Designing a minibinder for a Halobacillus acetyltransferase

A surface that mixes small hydrophobic patches with charged side chains poses an awkward problem. A binder has to cover the greasy parts while leaving nearby charges and backbone groups either a partner or access to water. That is the task here, on a putative acetyltransferase from Halobacillus.

The target sequence: MVWSIERLQNEDLSHVVRMVKTSILNISPRFYTQEQLIAWAEGVKNHPHFHERFLNAYALVAKDTSNNIIGFASLVGPHIDFLYVASERQGEGVATQMLYLLEEQAMKEGVKVLTTEASAVARPFFQKREYAIKKEQVKWIRGISIKNVQMFKKVHK

The starting binder, 66 residues long: MTREEAFRIMDENPELKEEALAEVREFLPDYDEDDEDDQQQLRYGFVYFMFRYAPGPAYAEYSQPI

Structure prediction before any mutation:
Amino acid sequence: MVWSIERLQNEDLSHVVRMVKTSILNISPRFYTQEQLIAWAEGVKNHPHFHERFLNAYALVAKDTSNNIIGFASLVGPHIDFLYVASERQGEGVATQMLYLLEEQAMKEGVKVLTTEASAVARPFFQKREYAIKKEQVKWIRGISIKNVQMFKKVHK
Amino acid sequence: MTREEAFRIMDENPELKEEALAEVREFLPDYDEDDEDDQQQLRYGFVYFMFRYAPGPAYAEYSQPI
């Protein structure tokens, strides 16, 4: 394997934020306008409170053989909070493996229903893995509206 | 906020617990207060519920993009 998955450590945080922001800004314009992508990426900041968001979660990083961060995922209770893969490393099964680990952790904790809020980009990925649509919604970030979808999956031990 | 702190807040605040339970019932309409797995669903759902309400300037201001 040319990558591995580990628990998030403090020294990873700035690199995770950078990878996530870059991944957002590389999203195809067929999904979101440039203004929407900029607003979304600005919401992912290297800020102490954002730091707390990850350290109090079940958070994973994927790293290549050179120790570069190529993926990030986090679970807060029953909610998949983040699931990102570096643009140049998509299609290698990284997101699939991270999602599997988040689901396994949730089931160990007694969770029966996983939830997430999927972007237009991520929606097909989750649907293929048996997540169902609950409802479409609009999020407002710094005066810019961004549509996403509430999704859920019932899991069983 | 830790999971243990969130669990304590839920136990001490019945109105917040009921709000979180209403969200759980959207996905588990047959929620059974005597079912241990349903209880865990509520407790861990409350962790995320508080994440959106968490005191401090950051949590209330950030949308969750994917």

All structures and binding effects here are computed estimates, and none has been tested in an experiment.

In the starting model, the binder's third helix lies along target Val76 to His79 and Glu109 to Val113. The second helix reaches a patch around target Phe152, and the tail extends toward target Trp40. A script chooses the replacements, and each mutant is built on and compared with the current lead, the best design so far.

1. Introduce Gln40 to Asn, Gln41 to Val and Ala58 to Leu, and what you get is a large decline in predicted binding. In the current lead, both glutamines reach from the third helix to hydrogen-bond with the target backbone, Gln40 at Glu109 and Gln41 at Lys112 and Val113. Binder Ala58 has no consistent partner. Asparagine is shorter and valine's side chain cannot hydrogen-bond, so losing those links is a plausible cause, although the mutant cannot be placed reliably on the target.

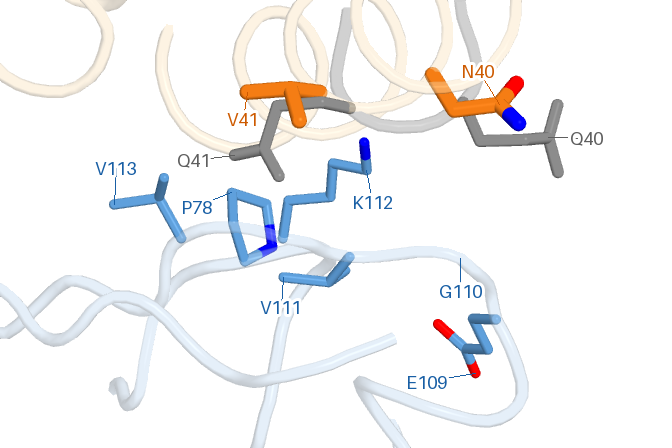
Gln41 to Val and Gln40 to Asn, with old side chains in gray, new ones in orange, and target residues including Glu109, Lys112 and Val113 in blue. In every panel, a dashed line is a polar contact in that particular model; the text goes by what most predictions agree on, which may be fewer bonds.

2. Relative to the current lead, Met1 to Ser with Gln40 to Leu seems to disfavor complex formation in the model. Binder Met1 only grazes target Asn56, whereas Gln40 bonds to the backbone of target Glu109 and rests on Gly110. Leucine lacks the amide for that bond, which makes it the likelier culprit, but there is no dependable pose to check.

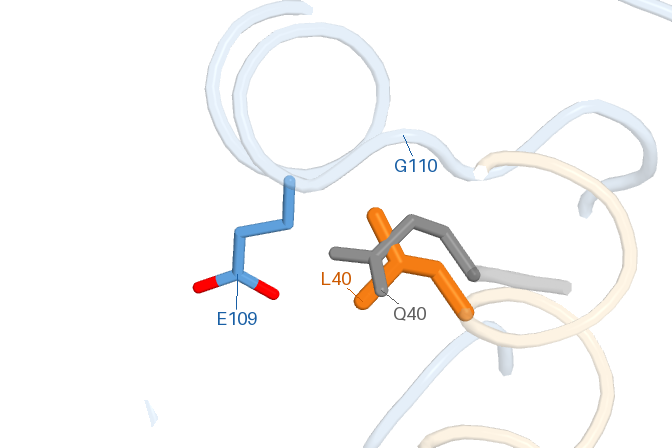
Gln40 to Leu beside target Glu109 and Gly110.

3. The predicted consequence of Glu26 to Trp, Gly45 to His and Ile66 to Val is weakened binding. Binder Glu26 and Gly45 originally brush target Lys134 and Pro78 respectively, and the terminal Ile66 meets target Ala122. Two bulky rings may crowd the interface, but the mutant's placement is too uncertain to tell.

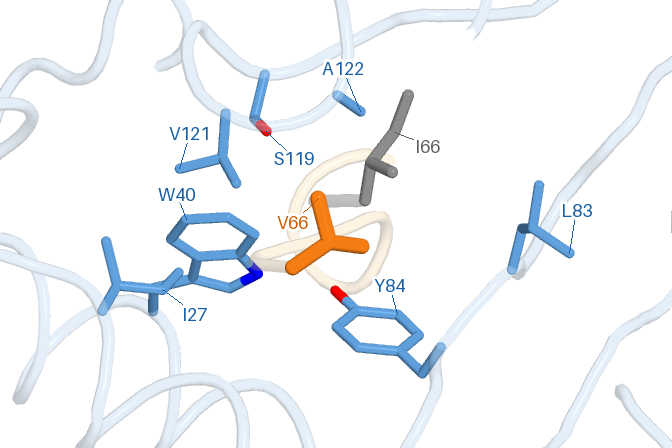
Ile66 to Val, overlaid on the earlier pose, near target Ile27, Trp40 and Ala122.

4. Following Tyr48 to Arg, Phe51 to Glu, Ser63 to Ala and Pro65 to Leu, computed affinity turns out lower. In the current lead, both third-helix aromatics cover target Val76, with Tyr48 also bonding to target His79. In the tail, Ser63 skims target Lys139 and Pro65 leans on target Trp40. No convincing complex emerges for the mutant, perhaps because two charged side chains make a poor cover for a valine.

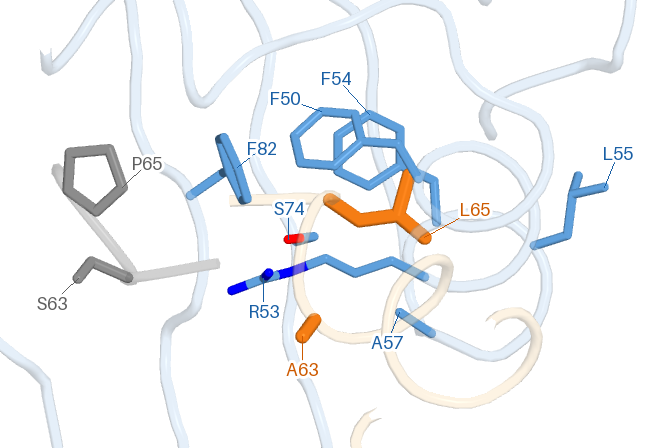
Pro65 to Leu and Ser63 to Ala, overlaid on the earlier pose, with target Phe50, Arg53 and Phe82.

5. Introduce Glu26 to Lys and Pro57 to Leu, and predicted binding declines. The first puts a positive charge near target Lys134, and the second removes a rigid fourth-helix residue that sits against target His49. Repulsion or a change in local shape could be responsible, but without a trustworthy pose both are guesses. The starting design remains the current lead.

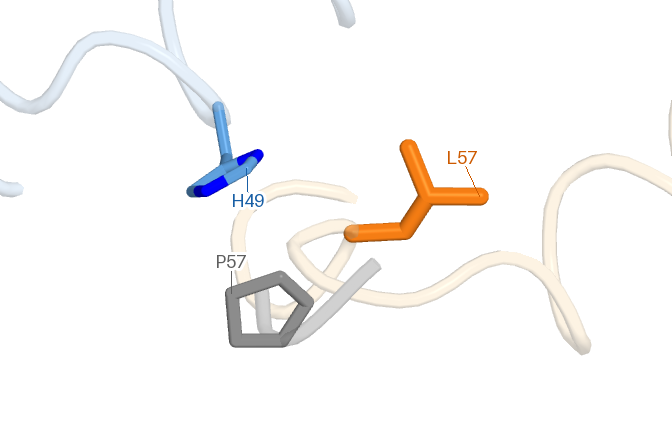
Pro57 to Leu, overlaid on the earlier pose, beside target His49.

6. Relative to the current lead, Tyr44 to Leu with Pro65 to Gln is predicted to favor complex formation strongly. Leu44, on the third helix, touches the same target residues as the tyrosine, Gly77, Glu109 and Val111, and may fit among them more comfortably. Gln65 keeps the contact with target Trp40 and adds a hydrogen bond to Ser119 and a backbone-to-backbone bond with Tyr84. Removing proline frees a backbone NH and may let the tail rearrange: binder Tyr62 now reaches target Val44 and Phe50, and binder Gln64 bonds to target Thr116. Neither replacement can take sole credit, and both carry forward in the new lead.

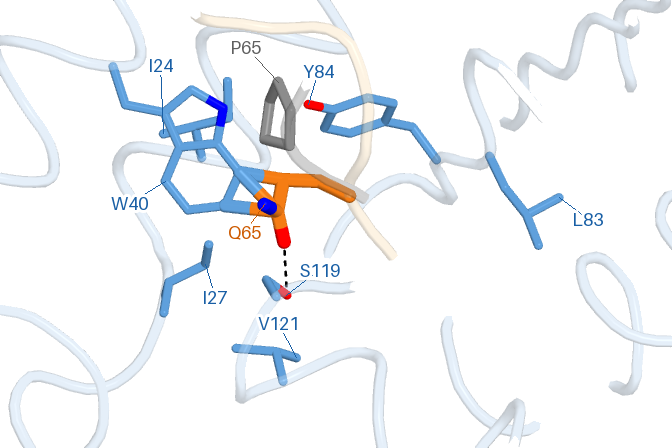
Pro65 to Gln, with the old binder overlaid on the new pose, among target Trp40, Tyr84 and Ser119.

7. The modeled consequence of Phe27 to Gly, Leu28 to Gly, Glu61 to Tyr and Tyr62 to Thr is greatly weakened binding. Phe27, on the binder's second helix, covers target Val113, Thr115, Lys134 and Phe152, and its neighbor Leu28 shares Val113. Binder Tyr62 sits among target Trp40, Val44, Phe50 and Phe82, while binder Glu61 hardly reaches the target. The mutant has no reliable pose, probably because it gives up so much hydrophobic surface, and the glycines may also loosen the fold.

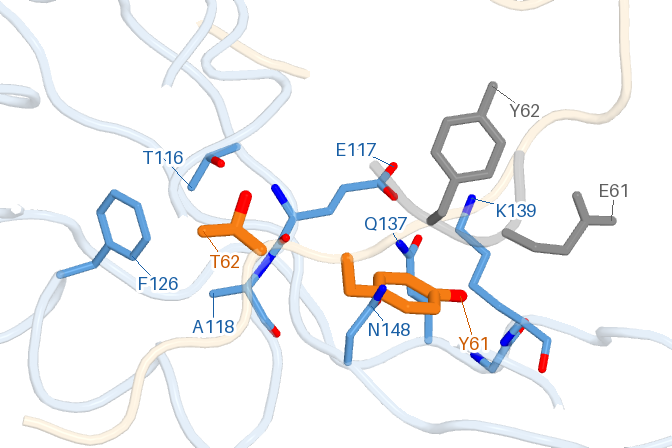
Tyr62 to Thr and Glu61 to Tyr, overlaid on the earlier pose, near target Thr116, Glu117 and Lys139.

8. After Ala60 to Glu, Gln64 to His and Gln65 to Glu, predicted affinity turns out about the same. Binder position 60 has no lasting contact either way. Positions 64 and 65 lose theirs, including the bonds to target Thr116, Tyr84 and Ser119, and binder Tyr59 and Ile66 also lose contacts. That so much can go at no clear cost suggests these tail interactions contribute little. The current lead stays.

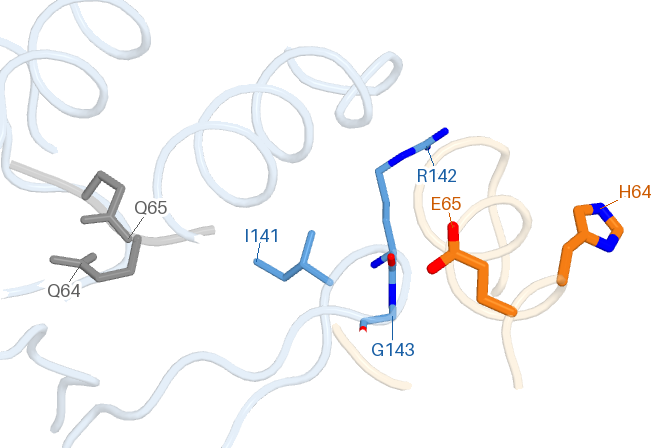
Gln64 to His and Gln65 to Glu, with the old binder overlaid on the new pose, near target Ile141 and Arg142.

9. Introduce Phe51 to Tyr, Ala60 to Gln, Tyr62 to Trp and Ser63 to Tyr, and you get no real shift in predicted binding. Binder Tyr51 still lies on target Arg53 and Val76, and Gln60 just brushes target Ile141. Trp62 moves to target Glu117 and Asn148, while Tyr63 takes over the patch at target Val44, Phe50 and Phe82. One ring may be standing in for another. These replacements are not kept.

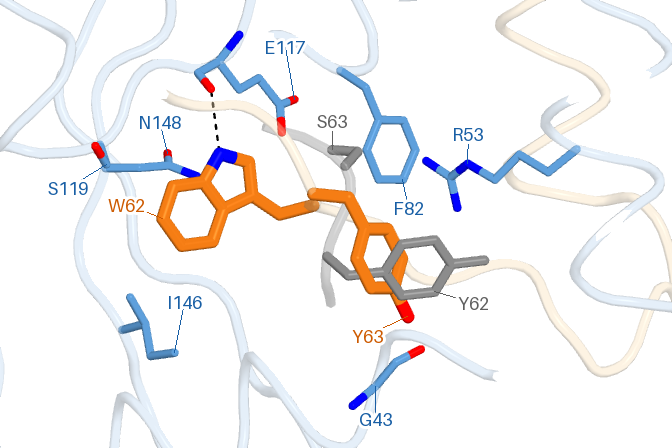
Tyr62 to Trp and Ser63 to Tyr with target Arg53, Phe82, Glu117 and Asn148.

10. Relative to the current lead, Thr2 to Leu with Gln41 to Glu seems to disfavor the modeled complex strongly. Binder Thr2 has no regular partner, so suspicion falls on position 41 and its bonds to the backbone of target Lys112 and Val113. Glutamate has nearly the shape of glutamine, but it is charged and cannot donate a side-chain hydrogen bond to a carbonyl. This fits the earlier valine result, though again no pose is dependable.

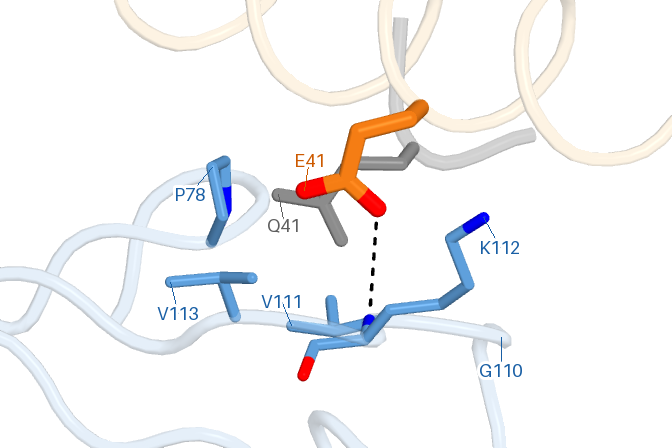
Gln41 to Glu beside target Val111, Lys112 and Val113.

11. The expected consequence of Tyr48 to Arg and Tyr62 to Asn is weakened binding. Arg48 preserves the contacts with target Val76 and His79 and adds a salt bridge to Glu117. Asn62, however, leaves the target's aromatic patch for Val121, and the binder shifts. The lost packing may outweigh the new charge pair, which has to compete with water.

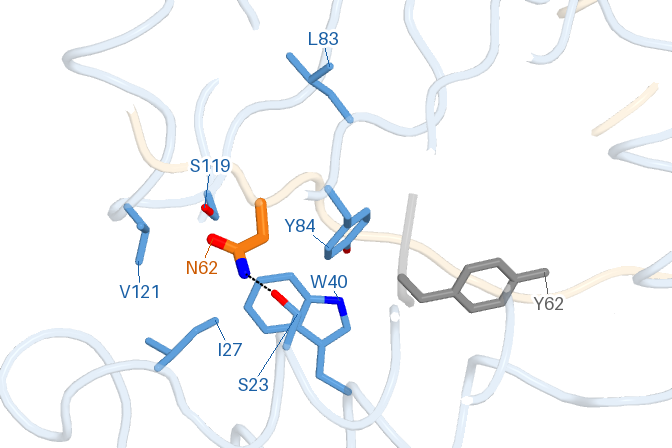
Tyr62 to Asn, with the old binder overlaid on the new pose, near target Trp40, Tyr84 and Val121.

12. Following Met1 to Tyr and Leu44 to Thr, computed affinity turns out far lower. Binder position 1 loses only glancing contacts. Thr44 still touches target Val111 but no longer Gly77 or Glu109, and the tail's backbone bond to target Tyr84 disappears. Threonine is short, polar and less suited to a helix, so it probably fills leucine's place poorly.

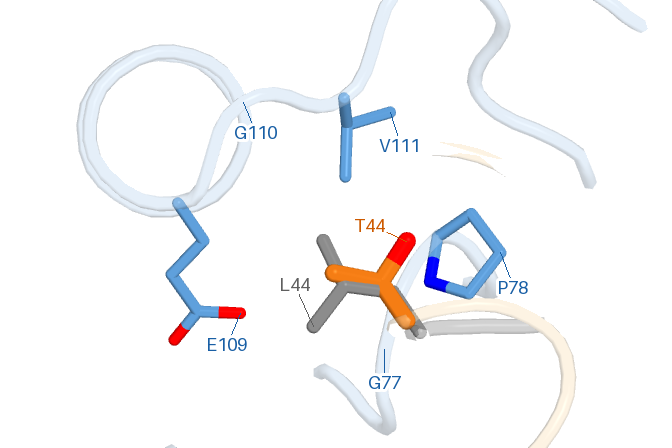
Leu44 to Thr among target Gly77, Glu109 and Val111.

13. Introduce Phe51 to Met, Ala60 to Glu and Gln64 to Leu, and what you get is an improvement in predicted binding. Met51 keeps the contacts with target Arg53 and Val76, where a flexible chain may settle better than a ring. Glu60 only grazes target Trp140, and Leu64 gives up the bond to target Thr116. Other contacts are lost too, so the contacts do not explain the gain. All three replacements enter the new lead.

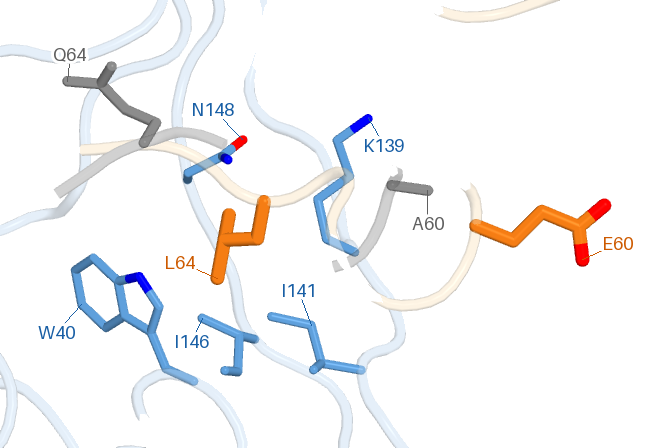
Gln64 to Leu and Ala60 to Glu, with the old binder overlaid on the new pose, near target Trp40, Lys139 and Ile141.

14. Relative to the current lead, Leu44 to Tyr with Met51 to Phe is predicted to disfavor complex formation sharply. Both restore starting residues. Phe51 keeps methionine's partners, but Tyr44 loses target Val111 and the binder moves, despite new tail bonds to target Asp81 and Tyr84. Since Phe51 was present in an earlier lead alongside Leu44, the bulk of tyrosine looks like the larger problem, though it is not tested alone.

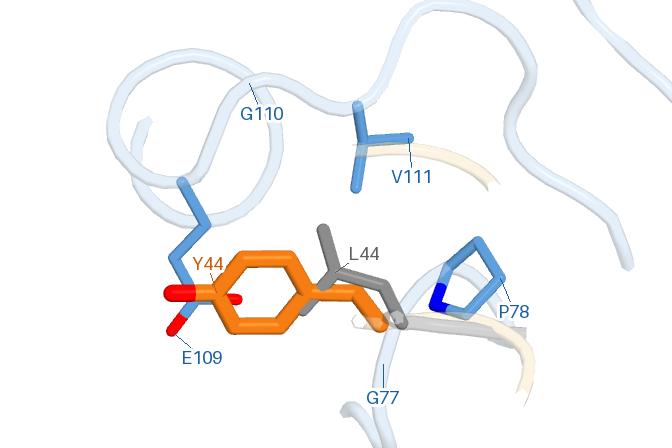
Leu44 to Tyr among target Gly77, Pro78, Glu109 and Val111.

15. The computed consequence of Arg3 to Val, Asp37 to Ser, Asp38 to Asn and Leu64 to Val is weakened binding. Two salt bridges vanish, from binder Arg3 to target Glu109 and from binder Asp38 to target Lys112. Ser37 still touches that lysine, and the backbone of Val64 gains a bond to target Tyr84. The missing charge pairs are the simplest explanation.

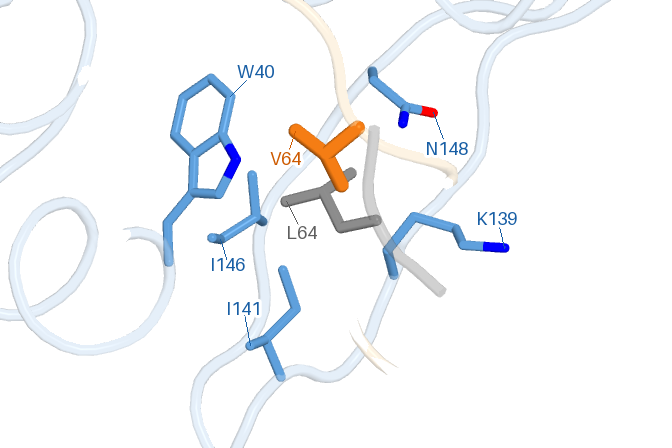
Leu64 to Val with target Trp40, Lys139 and Ile141.

16. After Lys17 to Tyr, Tyr48 to His and Ala58 to Asp, predicted affinity turns out lower. Binder position 17 stays out of the interface. His48 touches target His79 but loses the hydrogen bond to it and the contact with Val76, while Asp58 drops alanine's contact with target His49. Either loss could matter, as could aspartate's poor fit within a helix.

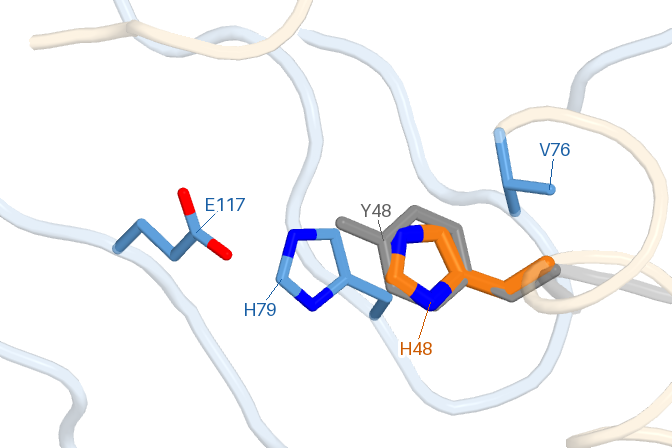
Tyr48 to His beside target Val76, His79 and Glu117.

17. Introduce Gln40 to Tyr, Tyr48 to His and Met51 to Glu, and modeled binding declines steeply. Tyr40 still bonds to the backbone of target Glu109 but leaves Gly110, and His48 keeps only target His79. Glu51 forms a salt bridge with target Arg53, yet also brings charge against Val76. The binder shifts, pulling Leu44 off target Gly77 and Glu109, which may cost more than the bridge returns.

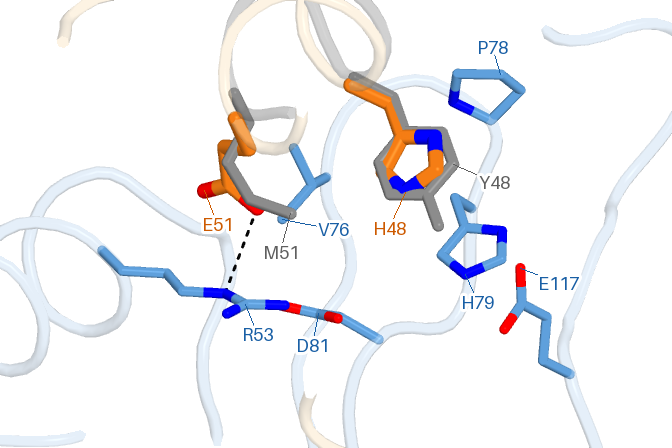
Tyr48 to His and Met51 to Glu with target Arg53, Val76 and His79.

18. Relative to the current lead, the combination of Gln39 to Arg, Gly45 to Ser, Tyr48 to His and Pro55 to Leu seems to favor complex formation in the model. All four lie on the third helix. Arg39 has no steady partner, Ser45 brushes target Pro78 as glycine did, and His48 here touches both target Val76 and His79. Leu55 adds packing on target His49, binder Tyr59 regains target Arg53, and binder Glu60 pairs with target Lys139. Replacing glycine and proline may also steady the helix. Histidine appeared in two poorer mutants, so it may be merely tolerated. All four replacements are kept.

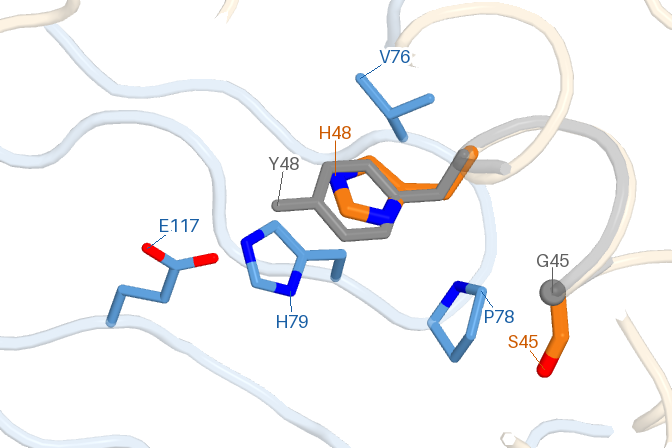
Tyr48 to His and Gly45 to Ser beside target Val76, Pro78 and His79.

That mutant is the best design overall, with a confidently modeled interface and far better predicted binding than the start. It combines the replacements from mutants 6, 13 and 18.

Its sequence: MTREEAFRIMDENPELKEEALAEVREFLPDYDEDDEDDRQQLRLSFVHFMMRYALGPAYEEYSLQI

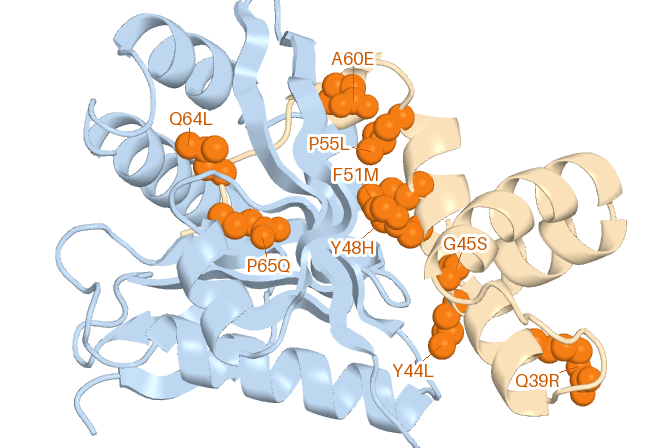
The final complex, with the target in pale blue, the binder in pale orange and side chains that differ from the start as orange spheres.

So what does this target want? The predictions favor a well-seated third helix, with glutamines at binder positions 40 and 41 bonding to the target backbone at Glu109, Lys112 and Val113. Binder position 44 does best with leucine, a medium hydrophobic side chain. Position 48 accepts tyrosine or histidine against target Val76 and His79, and position 51 suits methionine or an aromatic ring. The best design also places Leu55 on target His49. Around this core, the models favor keeping binder Phe27 and Leu28 over target Val113, and the salt bridges made by binder Arg3 and Asp38. The tail is more forgiving, though it appears to benefit from an aromatic residue at 62 or 63.

The predictions argue against tyrosine or threonine at binder position 44, acids at 41 or 51, and trading hydrophobic packing for an extra salt bridge. Because every mutant changes several residues, each of these preferences remains an inference.